The site on FeoA, an Fe2+ transport system protein from Eubacteriales, poses a mixed chemical problem. An exposed tryptophan and several aliphatic side chains adjoin a helical arginine and lysine, with acidic residues nearby, so an antibody must cover nonpolar surface while accommodating both kinds of charge. All structures and binding outcomes here are computed, not measured.

Target sequence: MLLSLAPLGDVHQVKAIWAGDKVKNALEEAGITVDCELVVVLRPCEDSLIVRVKDKRIAISGALARKIIV

Starting Fv: VH: QVQLVQSGAEVKKPGASVKVSCKASGYTFTDYWNHWVRQAPGQGLEWMGRIDPDDDDKKYAPRLQDRVTMTRDTSTSTVYMELSSLRSEDTAVYYCARSDIETGMEYWGQGTTVTVSS VL: DVVMTQSPLSLPVTLGQPASISCKSSQSLEDQNGPTFLHWFQQRPGQSPRRLIYKASERSSGVPDRFSGSGSGTDFTLKISRVEAEDVGVYYCMQENPHSSTFGQGTRLEIK

Modelled complex:
Amino acid sequence: MLLSLAPLGDVHQVKAIWAGDKVKNALEEAGITVDCELVVVLRPCEDSLIVRVKDKRIAISGALARKIIV
Amino acid sequence: QVQLVQSGAEVKKPGASVKVSCKASGYTFTDYWNHWVRQAPGQGLEWMGRIDPDDDDKKYAPRLQDRVTMTRDTSTSTVYMELSSLRSEDTAVYYCARSDIETGMEYWGQGTTVTVSS
Amino acid sequence: DVVMTQSPLSLPVTLGQPASISCKSSQSLEDQNGPTFLHWFQQRPGQSPRRLIYKASERSSGVPDRFSGSGSGTDFTLKISRVEAEDVGVYYCMQENPHSSTFGQGTRLEIK
Repeated sequence: MLLSLAPLGDVHQVKAIWAGDKVKNALEEAGITVDCELVVVLRPCEDSLIVRVKDKRIAISGALARKIIV
Repeated sequence: QVQLVQSGAEVKKPGASVKVSCKASGYTFTDYWNHWVRQAPGQGLEWMGRIDPDDDDKKYAPRLQDRVTMTRDTSTSTVYMELSSLRSEDTAVYYCARSDIETGMEYWGQGTTVTVSS
Repeated sequence: DVVMTQSPLSLPVTLGQPASISCKSSQSLEDQNGPTFLHWFQQRPGQSPRRLIYKASERSSGVPDRFSGSGSGTDFTLKISRVEAEDVGVYYCMQENPHSSTFGQGTRLEIK
């Protein structure tokens, strides 16, 4: 499923990132890679999510969340 | 509500280029991929490529990558496909289509006939 | 690089009878370094293609329940439980991965 549709509170593993190299590199620098685990901790509006990866909280736009398969 | 409206029919000579437009409406343009698919007379569907209008990421079919260019204009919600060095084999109906990742091409344009003749 | 092979290429069917279309991929769609998806399209005479099935088995909105998709790996099937006159057309499978999409050759369904 796309990360944009993922329920709050569940642990998800990233299966794929269907984005260009610049976007992929930015995600990797933030700690989001294929096989990493993340939890959607907050959905402030339909165009953004806050995820937890290890001990970090990272804001992800709705457009970016539509490119991440979990 | 979702609409993809393509530019009109084109007649071209071999060696020329053609640029087809596809204007999107009824949705957030940058949230979805846009594909181009062509169909020669009496033939099947051939995927040409796609563009992500959010980050301008592009993928082209290997057989066409040297001749095809896809662009977008986010201010007009329009995608473009340009095919250069036209041959008679490029005579086809050219479709644009919108997809989300997992769900494939749900919405299709009306098609644009391109005829390449000497 | 993934080749999608449909059979049969021509499918004459009696009204009210079932029809089945096979689609085989040259590579397993489960082994493509992450998710790869299989979709089915219908093209009626003179019309743009229409998505019927996505993710191998999910019916698109407005598609009758007599259409069903199944399969995994390299082997996929579209079934029509009872063929109606409006089902005449060409049916395509398509695989989708991060780098490209590939259509099968198409299956022409006709009423005999």

Numbering is sequential along each chain. Antibody residues carry the prefix VH or VL, and unprefixed residues belong to FeoA. Each mutant is made from and compared with the current lead, initially the starting Fv.

## Mutant 1: VH D31F

VH D31, in CDR-H1, rests against R66 and makes a backbone hydrogen bond to it. The predicted effect of VH D31F on binding is positive, and the mutant becomes the current lead. Phenylalanine keeps both interactions and adds G62 and A63, probably helping by covering more of the helix.

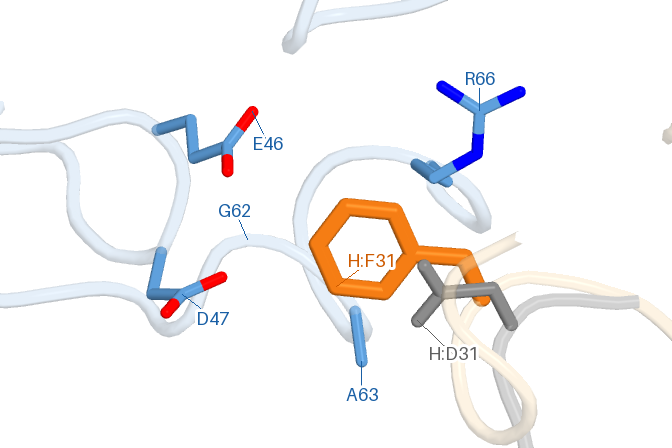
VH D31F near G62, A63 and R66, with the old side chain gray, the new one orange and target residues blue. Only one of the repeated predictions is pictured each time, with dashes for its possible hydrogen bonds; the text follows the consensus of the predictions, so the two can differ.

## Mutant 2: VH Y32E+D100Y

Both original residues engage R66, VH Y32 through packing and a hydrogen bond, and VH D100, in CDR-H3, through a salt bridge. In the model, the pair likely disfavors complex formation strongly. VH E32 makes no stable contact, VH Y100 only leans on R66, and VH F31 loses its hydrogen bond. Neither substitution can be blamed individually.

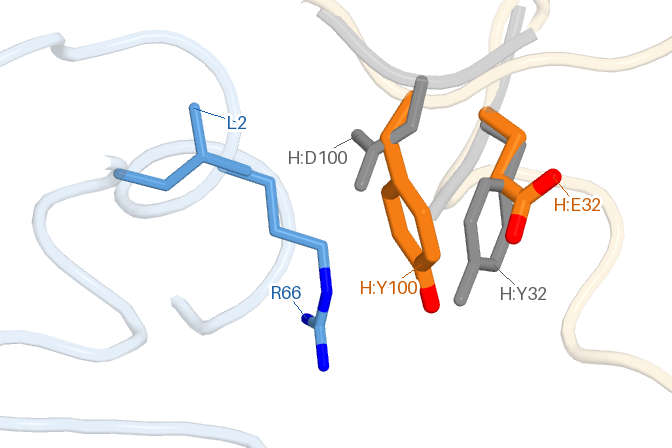
VH Y32E+D100Y with L2 and R66.

## Mutant 3: VH D100W

VH D100, the salt-bridge partner of R66, now changes alone. The predicted affinity class for VH D100W is severely compromised. Tryptophan touches R66 and K67 and hydrogen-bonds to the R66 backbone, but VH Y32 loses its hydrogen bond and VH F31 leaves G62. The bulky ring may displace its neighbors.

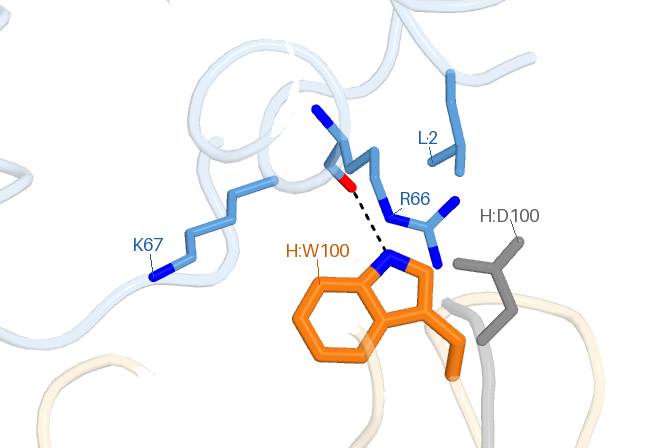
VH D100W with L2, R66 and K67.

## Mutant 4: VH F31E

VH F31 covers G62, A63 and R66. When VH F31E is applied, contact with the target is expected to weaken. Glutamate retains only the packing against R66 and lies near D47, suggesting charge repulsion as well as lost coverage.

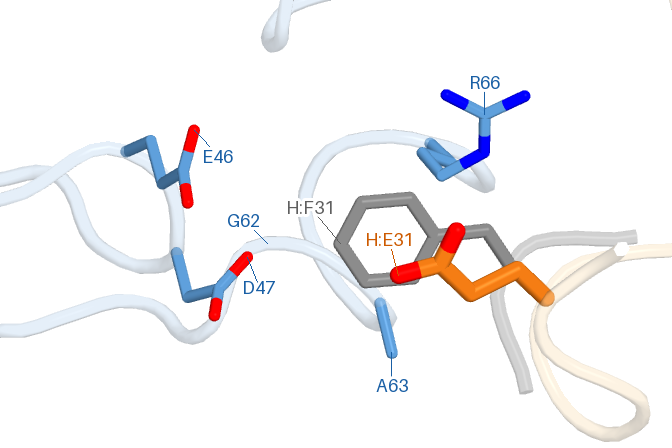
VH F31E with D47, G62, A63 and R66.

## Mutant 5: VH F31I

A branched aliphatic side chain replaces the same ring over G62, A63 and R66. It would seem that VH F31I leaves predicted affinity far lower. Isoleucine reaches A63 and R66 but loses G62 and the backbone hydrogen bond, so hydrophobicity alone appears insufficient.

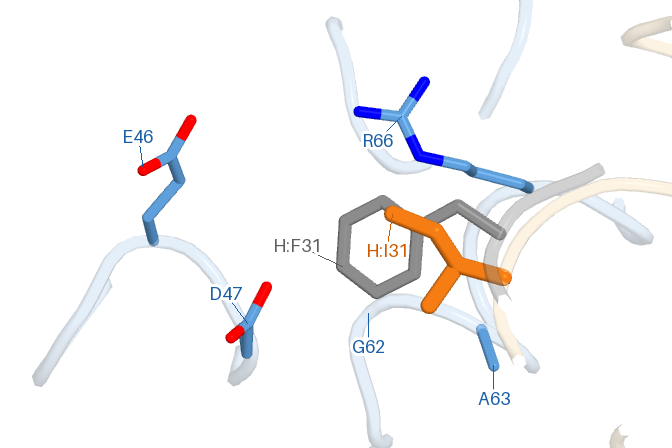
VH F31I with G62, A63 and R66.

## Mutant 6: VH D55E

VH D55, in CDR-H2, touches V23 and forms a salt bridge with K67. Computed affinity following VH D55E turns out higher, and the substitution is carried forward. Glutamate preserves both interactions, and its extra methylene probably supplies the reach for a new contact with A19 and a hydrogen bond to the G20 backbone.

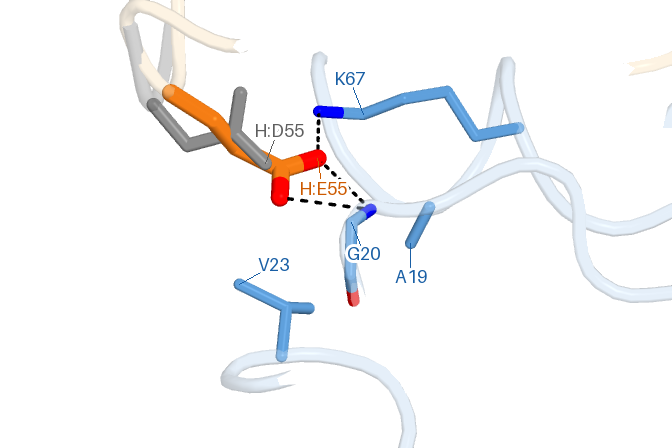
VH D55E with A19, G20, V23 and K67.

## Mutant 7: VH F31S

In the current lead, VH F31 contacts E46 and D47 as well as G62, A63 and R66. The modelled effect of VH F31S on binding is negative. Serine keeps the backbone hydrogen bond but none of the packing, which suggests that the ring itself contributes.

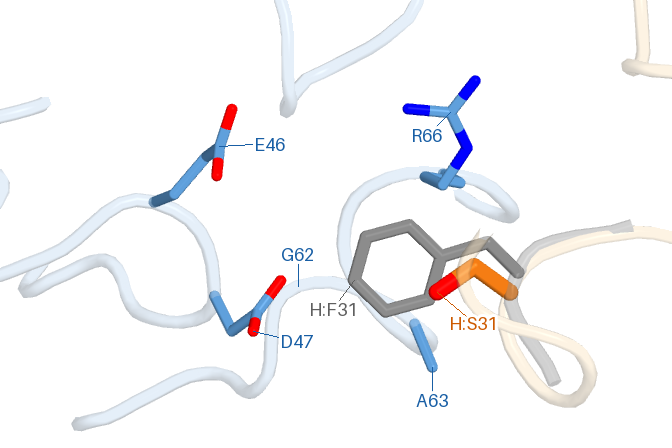
VH F31S with E46, D47, G62, A63 and R66.

## Mutant 8: VL E96I

VL E96, in CDR-L3, lies against W18. By prediction, VL E96I likely leaves complex formation about the same, and it is not retained. Isoleucine also meets W18, so this contact does not appear to require a charge.

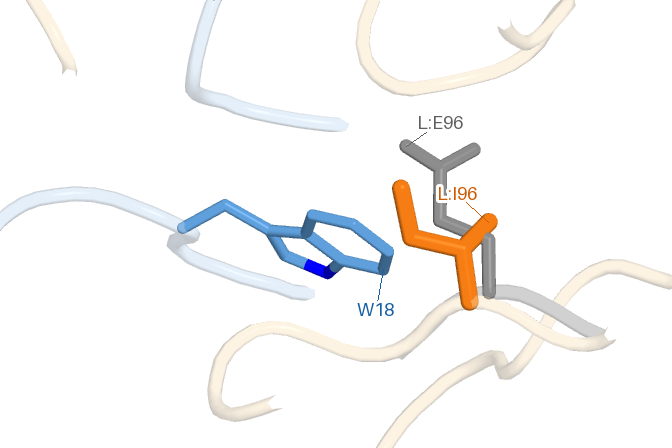
VL E96I with W18.

## Mutant 9: VH F31D

The starting aspartate replaces the ring that spans E46, D47, G62, A63 and R66. The computed affinity class for VH F31D is severely compromised. Only the interactions with R66 survive, and VH D54 leaves A63. The ring's broader coverage seems to matter even with VH E55 present.

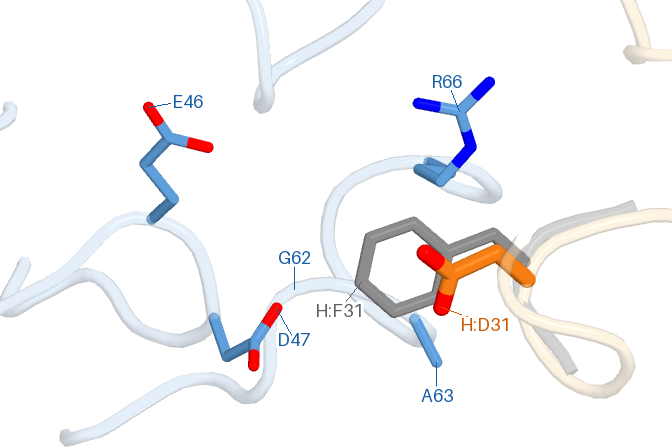
VH F31D with E46, D47, G62, A63 and R66.

## Mutant 10: VH I101P + VL E96D

VH I101 sits among L2, W18, K67 and I69, while VL E96 touches W18. When both substitutions are applied, contact with the target is predicted to strengthen, and this mutant becomes the current lead. Proline keeps all but K67, aspartate stays on W18, and VH D100 gains L2. Proline may stiffen CDR-H3 favorably, but the two contributions cannot be separated.

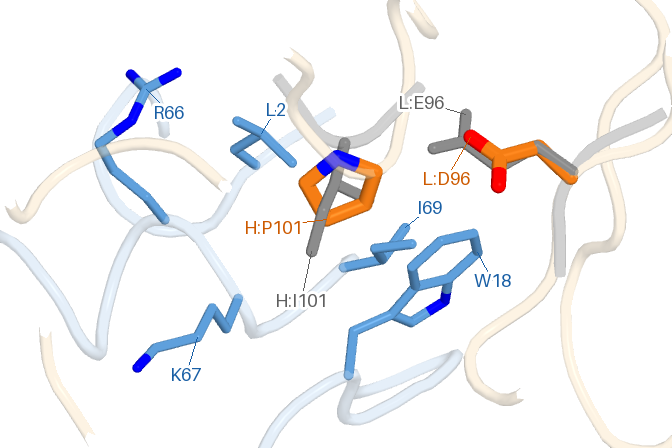
VH I101P + VL E96D with L2, W18, K67 and I69.

## Mutant 11: VL N33H

VL N33, in CDR-L1, has no persistent target contact. It would seem that VL N33H leaves modelled affinity about where it was, and the current lead stands. Histidine only grazes K15, consistent with a peripheral position.

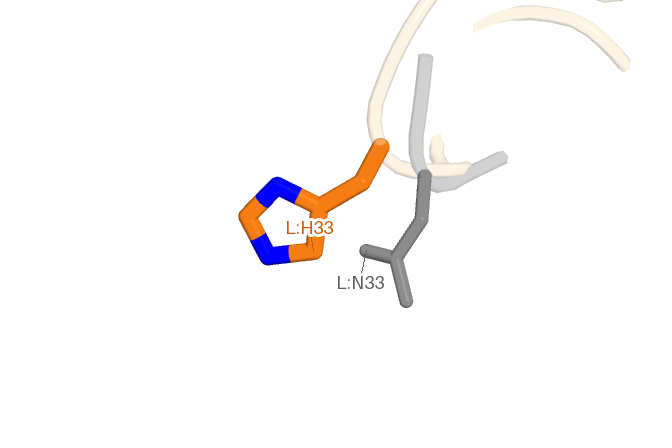
VL N33H, with no target residue near enough to be drawn.

## Mutant 12: VL P35V+P98F

VL P35 contacts K15 and A16, and VL P98 contacts W18. Predicted affinity following the double substitution turns out lower. Those contacts persist and VL F98 adds A19, but VL D96 loses W18. Crowding or the loss of proline rigidity could be responsible, and neither substitution is tested alone.

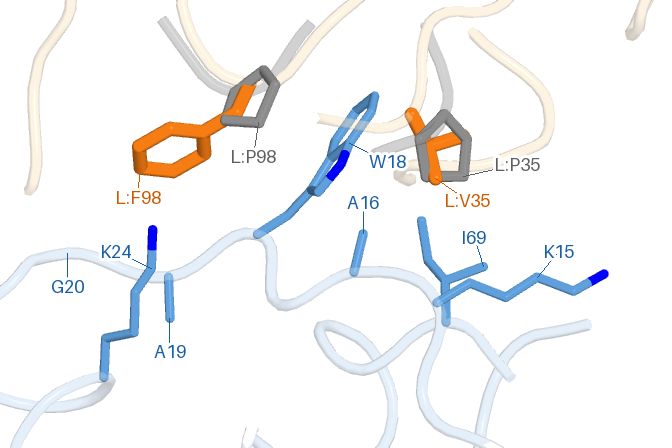
VL P35V+P98F with K15, A16, W18 and A19.

## Mutant 13: VH D100L

VH D100 touches L2 and pairs with R66. The predicted effect of VH D100L on binding is roughly neutral, and aspartate is kept. Leucine packs against both residues, while VH F31 loses its hydrogen bond and VH Y32 its packing with R66. Nonpolar contact may offset these losses and the missing salt bridge.

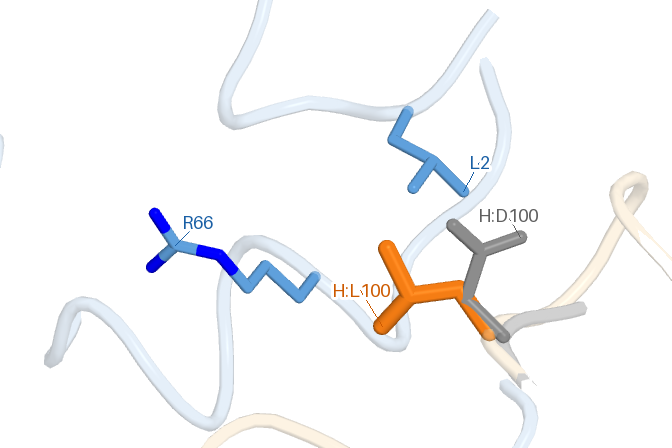
VH D100L with L2 and R66.

## Mutant 14: VH E55I

VH E55 contacts A19 and V23, hydrogen-bonds to the G20 backbone and pairs with K67. In the model, VH E55I likely disfavors complex formation by a wide margin. Isoleucine keeps only V23, pointing to the carboxylate's polar interactions as the important feature.

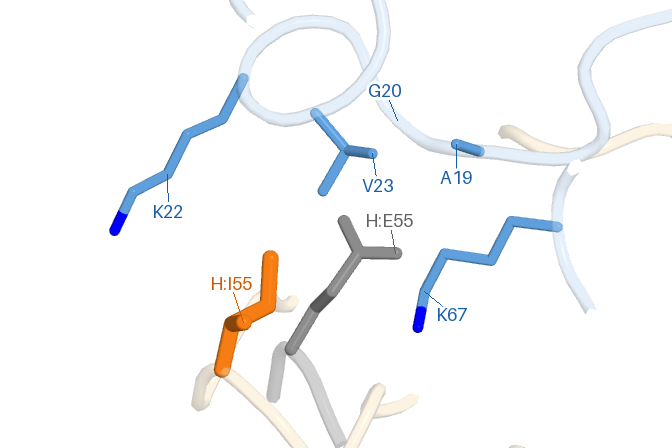
VH E55I with A19, G20, V23 and K67.

## Mutant 15: VH W33F

VH W33, in CDR-H1, rests against W18. The predicted affinity class for VH W33F is improved, making this mutant the current lead. Phenylalanine keeps W18 and adds K67, while VH R50 gains W18 and VH D57 gains G20. The smaller ring may let CDR-H2 settle closer.

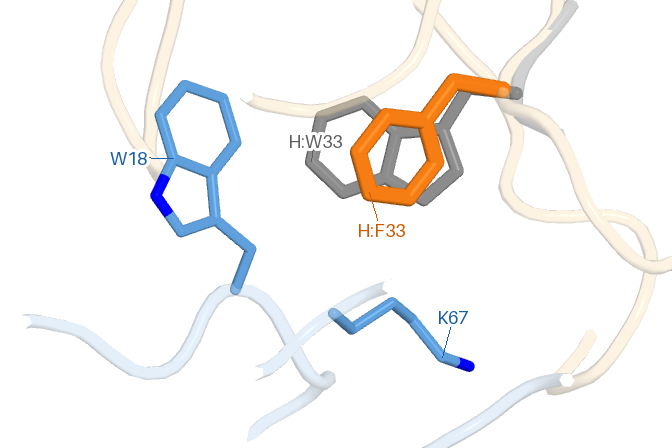
VH W33F with W18 and K67.

## Mutant 16: VH D100L

With VH F33 present, VH D100 makes only its salt bridge to R66. When VH D100L is applied here, predicted binding should persist essentially unchanged, and the current lead stays. Leucine again meets L2 and R66 while VH F31 and VH Y32 each lose an interaction with R66, suggesting the same even trade.

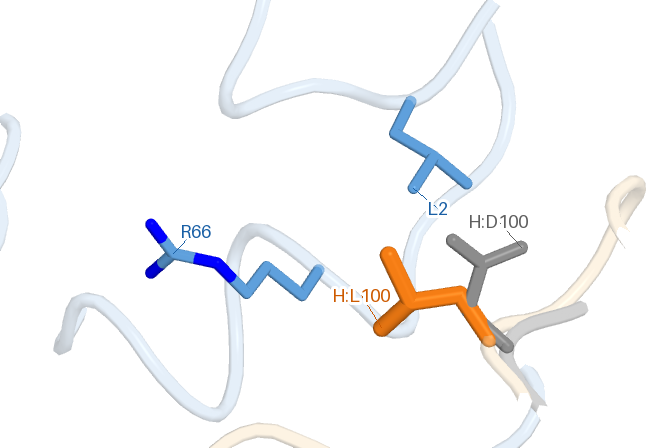
VH D100L beside L2 and R66.

## Mutant 17: VL P98K

VL P98 borders W18. It would seem that VL P98K leaves computed affinity about where it was, and it is not adopted. Lysine keeps W18 but approaches the similarly charged K24, and VH R50 loses W18. The contacts do not explain why this costs so little.

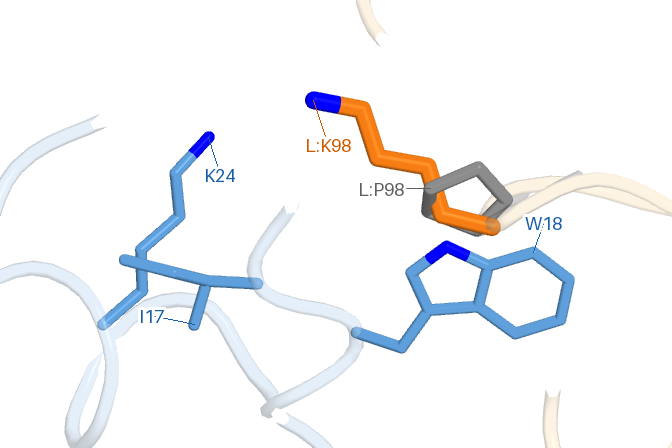
VL P98K with I17, W18 and K24.

## Final design and target preferences

The best design is mutant 15, which carries VH D31F+W33F+D55E+I101P and VL E96D. It is predicted to bind far better than the starting Fv, with a confidently modelled interface.

Final Fv: VH: QVQLVQSGAEVKKPGASVKVSCKASGYTFTFYFNHWVRQAPGQGLEWMGRIDPDEDDKKYAPRLQDRVTMTRDTSTSTVYMELSSLRSEDTAVYYCARSDPETGMEYWGQGTTVTVSS VL: DVVMTQSPLSLPVTLGQPASISCKSSQSLEDQNGPTFLHWFQQRPGQSPRRLIYKASERSSGVPDRFSGSGSGTDFTLKISRVEAEDVGVYYCMQDNPHSSTFGQGTRLEIK

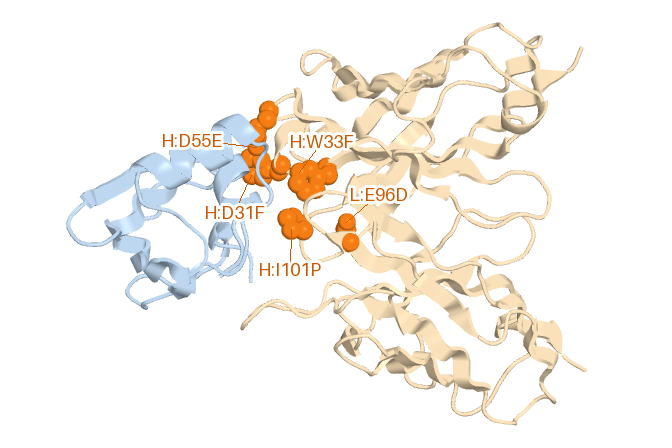
The final complex, with FeoA pale blue, the Fv pale orange and side chains that differ from the start as orange spheres.

The predictions favor phenylalanine at VH 31, covering G62, A63 and R66, and at VH 33, against W18 and K67. They also favor glutamate at VH 55, which reaches the G20 backbone and joins VH D52 and VH D54 in an acidic cluster around K67. VH P101, against L2, W18 and I69, and VL D96, against W18, are supported only as a pair. VH E102 hydrogen-bonds to the target's N-terminal backbone, although its contribution is untested.

Near R66, VH 100 accepts aspartate or leucine, and the single substitutions tried at VL 33, VL 96 and VL 98 make little predicted difference. The predictions argue against small, acidic or branched side chains at VH 31, tryptophan at VH 100 and loss of the VH 55 carboxylate, as well as the combinations VH Y32E+D100Y and VL P35V+P98F.